Mutating a nanobody against a Carboxydocella nucleotidyltransferase domain

A cysteine sits in a surface loop of the target, a polymerase beta nucleotidyltransferase domain-containing protein from Carboxydocella. Near it lie strands bearing acidic side chains and a helix with leucines and a tyrosine. This is the site our binder, a nanobody, is modelled against. All structures and outcomes here are computed predictions, with no experiment to confirm them.

The target, which may be one domain of the full protein: MSKESIYSLEDIKNKLEPIFRKFGLKRAAVFGSYARKEASMSSDVDLLVLLDDTFELEKYLKFEAAVKRALKKNVDILEYRCINPVMRDDILKEAIEIYGNKRQENTPGNS

The starting nanobody: QVQLVESGGGLVQTGGSLRLSCAASGRTYYIYAMGWFRQAPGKEREFVSSIRWNDGSTFYANSVKGRFTISRDNAKNTVYLQMNSLKAEDTAVYYCAALRSRFFVVTAPESYAYWGQGTQVTVSS

The predicted pose of the binder on its target:
């Protein structure tokens, strides 16, 4: 019988960062019970991601599997572009960013 | 987990109308699209219609276009299929299904992660 762990956000960040780099993500955040510090041993990790247009089914399935394997627990993935507008403000208000490639997005004059 | 419960099936005469409902519960944040499929005896399950959860975009199989209308009620987490001008060939078990990601094929039943138990629609002449 395997037991799921209650990770800190730092744990989640450290375990997933190599995967985010490998798959070329621009941003990722945690929301839900982990972001609210209400997670139990049975809580899923709620992951919010910014995926670019190079993702297709095969790449997405590989990414999903890698994330679930790294945390050894269920991880539910939601894209920023797919957030239900009714819930958008609530999700974004509680979301805690764990990954952002600031050099690619925030470095003006990098030519 | 997402649970889906269909209702509204029944017996109706050719030319008649029925409205199917599918209520979703559980972790509905993760529904990308809701769809209807149908299966007649001895046939493969076939795509009928879908609606994208976030923007309400709709898709229809050619065989139902103009006769069926899919819609949603965000407050009730419910999708509806209004079926008008029913024909004998519409007789089938109708299944509600939910698609968890934009990367999956909307018309392919194997792409859908969550399924209802089905509701029988019978069109008599």

Residues are numbered sequentially along each chain, with no antibody numbering scheme. Each step makes a mutation in the best design so far and is compared with that design.

1. Say we put Y32F into the binder's CDR1: is the prediction a gain in binding, a loss, or no real change? No real change. Y32 rests against the target's loop cysteine, C82, and phenylalanine does the same. The two side chains differ only by a hydroxyl, which appears to add little here. The starting design stays.

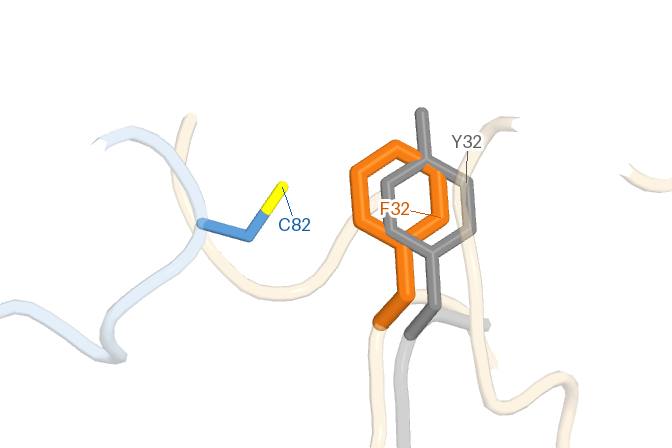
Y32F beside the target's C82, with the old side chain in gray, the new one in orange and target residues in blue. In every panel, a dashed line is a polar contact in that particular model; only those that persist from model to model count as bonds in the text.

2. How would predicted binding shift if the binder took on R100D in CDR3? It would likely weaken a great deal. R100 forms a salt bridge with E64 on the target's helix, whereas aspartate finds no lasting contact. Putting a short, negative side chain opposite a glutamate probably removes an attraction and may add a repulsion. We keep R100.

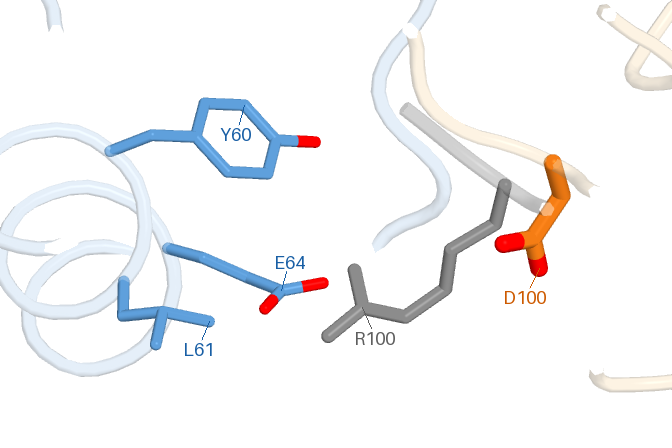
R100D with the target's Y60, L61 and E64.

3. What should we expect of N54S, in CDR2, relative to the best design so far? Likely comparable binding. N54 only brushes the target's R81, C82, I83 and P85, while serine settles against C82. Exchanging one small polar side chain for another seems to offer too little new surface to matter, and the mutation is not kept.

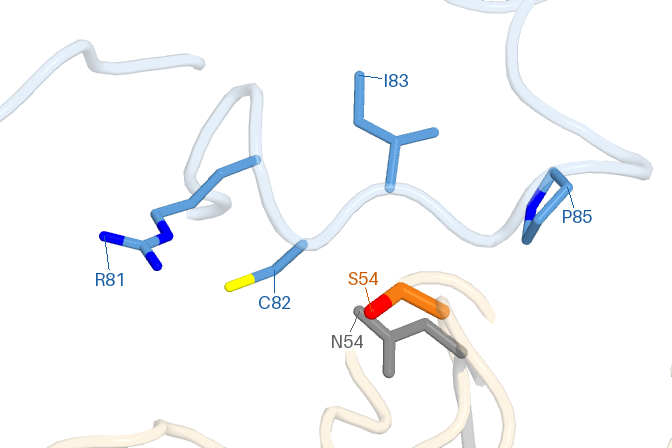
N54S with the target's R81, C82, I83 and P85.

4. With S101R in CDR3, is modelled binding tightened or loosened? Loosened, by the look of it. S101 lies against the target's Y60. Arginine keeps that contact, adds a hydrogen bond to Y60 and forms a salt bridge with the target's E64, while the binder's R102 gains contact with C82. However, the binder's R100 loses E64 and pairs with the target's D76 instead. The new arginine may simply displace its neighbor from a good arrangement, so a residue's new contacts need weighing against what moves around it. S101 stays.

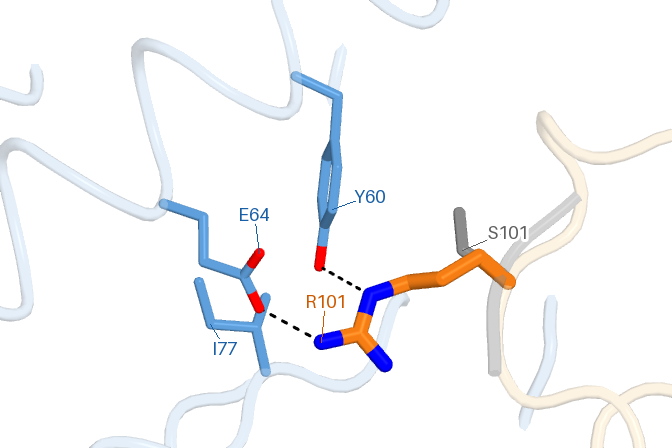
S101R with the target's Y60, E64 and I77.

5. Would the N54Y variant be a stronger or a weaker candidate for binding the target? Stronger, the prediction suggests. Where asparagine skims the target's loop, tyrosine lies against C82, and the binder's framework residue N74 comes into contact with the target's N84. Serine also reached C82 without benefit, so the gain plausibly comes from the ring's broader surface, the added framework contact, or both. N54Y is carried forward.

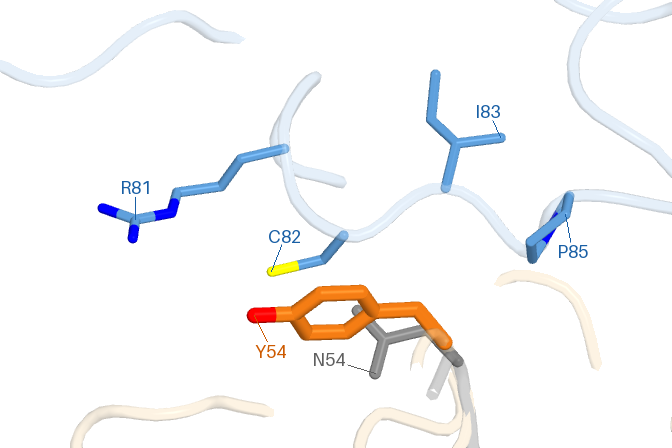
N54Y with the target's R81, C82, I83 and P85.

6. Suppose we make Y30F in CDR1: does predicted binding rise, fall or hold? It holds about level. Y30 nestles against the target's F31, D76, I77 and L78 and hydrogen-bonds to D46. Phenylalanine loses the hydrogen bond but still touches all of these residues. The ring probably does most of the work, since a hydrogen bond to an exposed aspartate may be worth little more than the bonds to water it replaces. With nothing gained, Y30 stays.

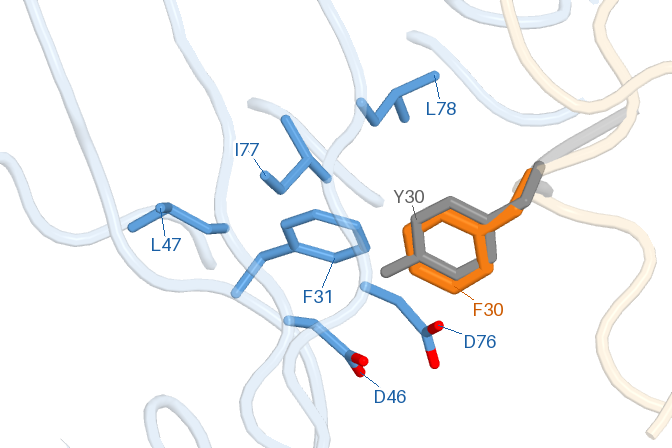
Y30F with the target's F31, D46, L47, D76, I77 and L78.

7. How would binding be expected to shift with R27L in CDR1? It would likely weaken. In the best design so far, R27 forms salt bridges with the target's D44, D46 and D76. Leucine is shorter and uncharged, and it makes no persistent contact. A cluster of aspartates suits a long, positive side chain and presumably has little to offer a hydrophobic one. We keep R27.

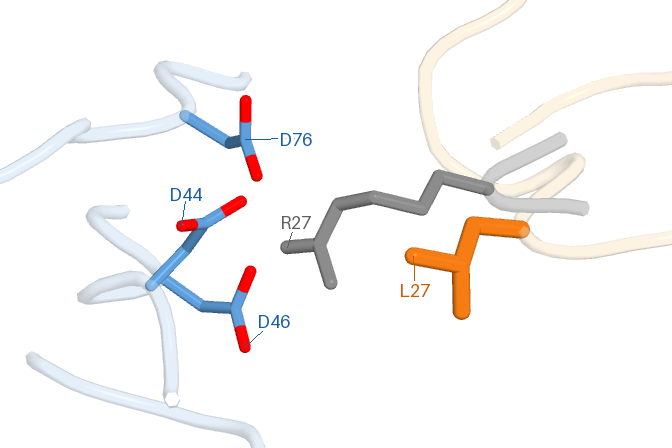
R27L with the target's D44, D46 and D76.

8. What is the expected outcome of Y54K in CDR2, set against the best design so far? Binding is likely impaired. Lysine gives up the tyrosine's contact with the target's C82 and hydrogen-bonds to the backbone of the target's R81. That bond seems a poor exchange for the ring, and a positive charge near an arginine may be unwelcome too. Taken with serine and asparagine, this suggests that a broad surface serves the position better than a polar tip. Y54 stays.

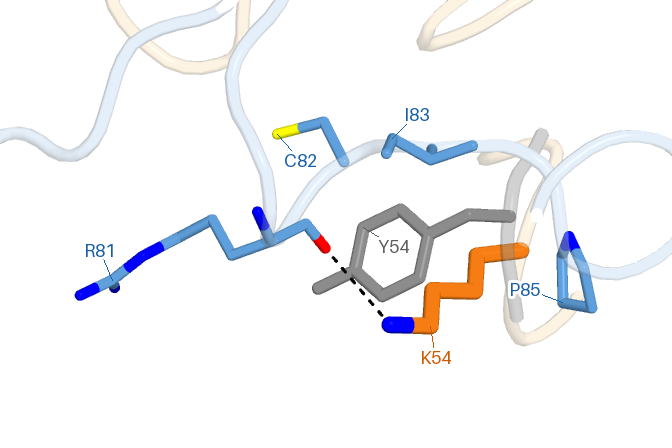
Y54K with the target's R81, C82, I83 and P85.

9. Does R102A, in CDR3, tighten or loosen binding in the model? It appears to loosen it sharply. R102 lies along the target's E79 and forms a salt bridge with it, despite sitting near the like charge of the target's R81. Alanine only grazes E79 and C82, and the binder's N74 loses its contact with the target's N84. The arginine's reach and its pairing with E79 seem to far outweigh any repulsion from R81, and we keep it.

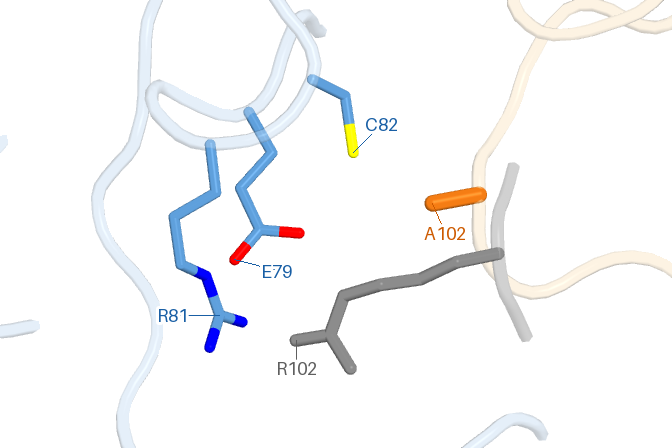
R102A with the target's E79, R81 and C82.

10. Would R102P make a stronger or a weaker predicted binder? A much weaker one, it seems. Proline touches the target's Y60 and E79, and the binder's Y32 gains contact with the target's L78, but the salt bridge to E79 is gone. Proline may also constrain the CDR3 backbone. Since alanine fares about as badly, the simplest inference is that both miss the long, charged side chain. R102 stays.

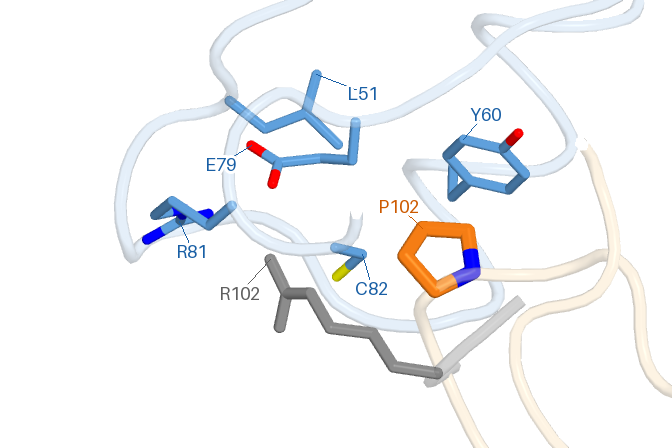
R102P with the target's L51, Y60, E79, R81 and C82.

11. Say we engineer F103L into CDR3: should we expect a gain, a loss, or no real change in binding? A loss. F103 fits among the target's L51, F55, E56, L57 and Y60, a largely hydrophobic patch where a loop meets the helix. Leucine keeps the other contacts but no longer reaches L51. It probably fills the space less fully and lacks a flat face to set against the target's aromatic rings. We keep F103.

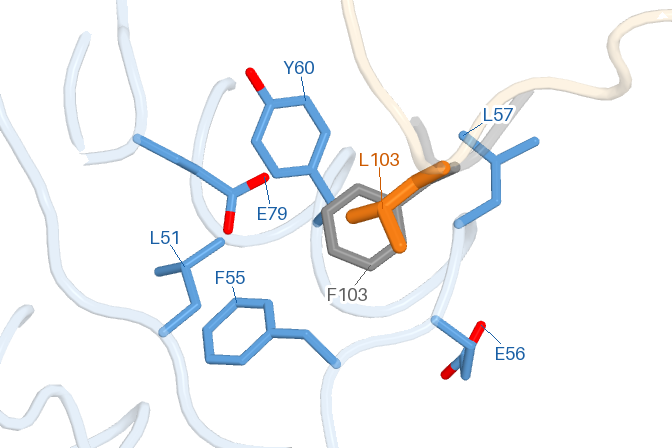
F103L with the target's L51, F55, E56, L57, Y60 and E79.

12. How would modelled binding move if the neighboring CDR3 residue took on F104L? It would likely weaken. Both phenylalanine and leucine lean on the target's L57, so the contacts alone do not explain the difference. The larger ring may cover more of the helix surface. F104 stays.

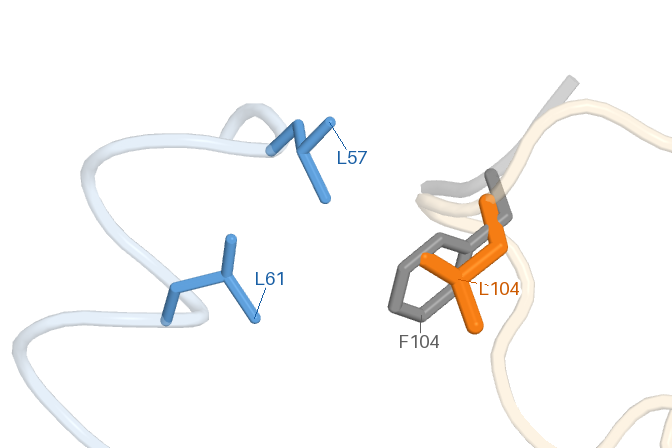
F104L with the target's L57 and L61.

13. How is Y32N, in CDR1, expected to compare with the best design so far? Binding is likely comparable. Tyrosine sits against the target's C82, and asparagine hardly reaches it. With neither the hydroxyl nor the whole ring much missed, this contact seems to contribute little. The mutation brings no advantage, so Y32 stays.

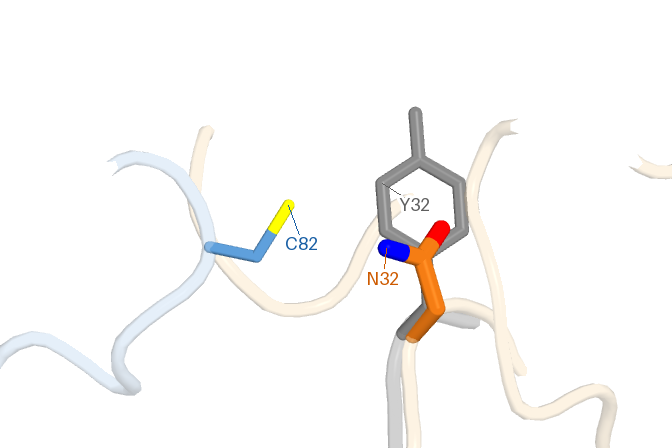
Y32N with the target's C82.

14. With F104G in CDR3, is predicted binding tighter or looser? Looser, by the look of it. Removing the side chain ends the contact with the target's L57, and the binder's R100 again trades the target's E64 for D76. Glycine may let the loop shift, but leucine also falls short here, so the shared cause is probably the missing ring. We keep F104.

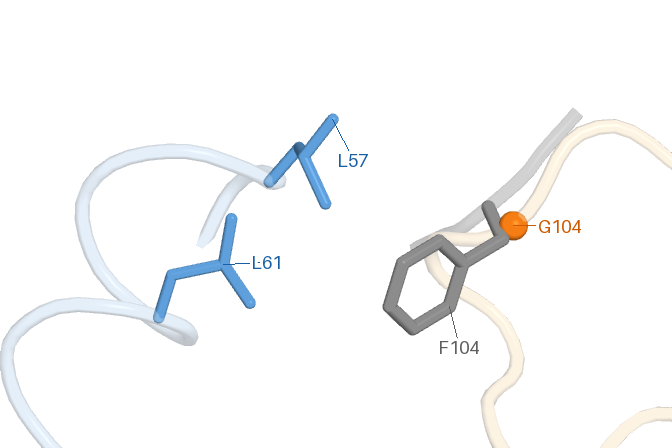
F104G with the target's L57 and L61.

15. Would the Y29E variant, changed in CDR1, be a stronger or a weaker candidate for binding? It is predicted to be stronger. In the best design so far, Y29 touches the target's F31, M87 and I91, whereas glutamate keeps only M87. Trading hydrophobic contact for a charge would usually look costly, and the contacts do not account for the improvement. Y29E is carried forward.

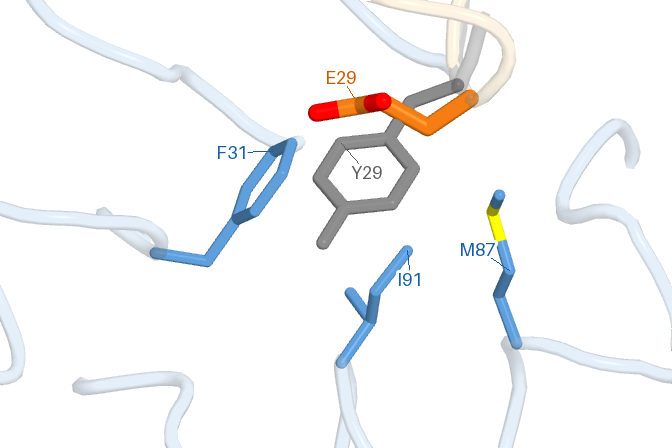
Y29E with the target's F31, M87 and I91.

16. Say we introduce W53M in CDR2: does the model give a gain in binding, a loss, or no real change? A gain. W53 presses against the target's N84, while methionine only skims N84 and P85, and the binder's F104 loses a contact with the target's L61. A slimmer, more flexible side chain might let the binder settle more easily beside this loop, though the contacts show no clear reason for the gain. W53M is carried forward.

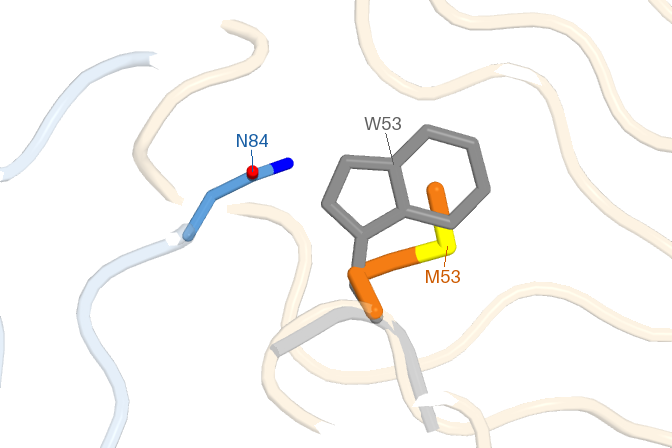
W53M with the target's N84.

The best design overall carries Y29E+W53M+N54Y. Its predicted binding is far better than that of the starting design, and its interface is modelled with confidence.

Its sequence: QVQLVESGGGLVQTGGSLRLSCAASGRTEYIYAMGWFRQAPGKEREFVSSIRMYDGSTFYANSVKGRFTISRDNAKNTVYLQMNSLKAEDTAVYYCAALRSRFFVVTAPESYAYWGQGTQVTVSS

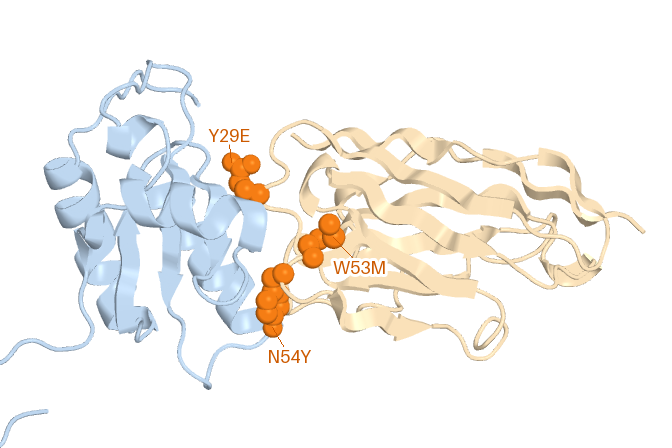
The whole final complex, with the target in pale blue, the binder in pale orange and the side chains that differ from the start as orange spheres.

What does this target want from a binder? The predictions favor long, positive side chains facing its acidic residues: the binder's R27 at D44, D46 and D76, R100 at E64, and R102 at E79. They also favor aromatic rings on its hydrophobic surfaces, with the binder's F103 in the patch around L51, F55, L57 and Y60, and F104 on L57. At binder position 30, either tyrosine or phenylalanine serves against the target's F31, I77 and L78. Beside the target's C82, tyrosine is the favored residue among those tried at binder position 54, while position 32 tolerates both phenylalanine and asparagine.

The predictions argue against replacing those arginines with shorter, neutral or acidic residues, shrinking the CDR3 phenylalanines, putting lysine at binder position 54, or adding an arginine at 101, where it seems to compete with R100. They do not reward bulk everywhere, however. Glutamate at binder position 29 and methionine at 53 are favored over the aromatic residues they replace, even though they make less contact with the target.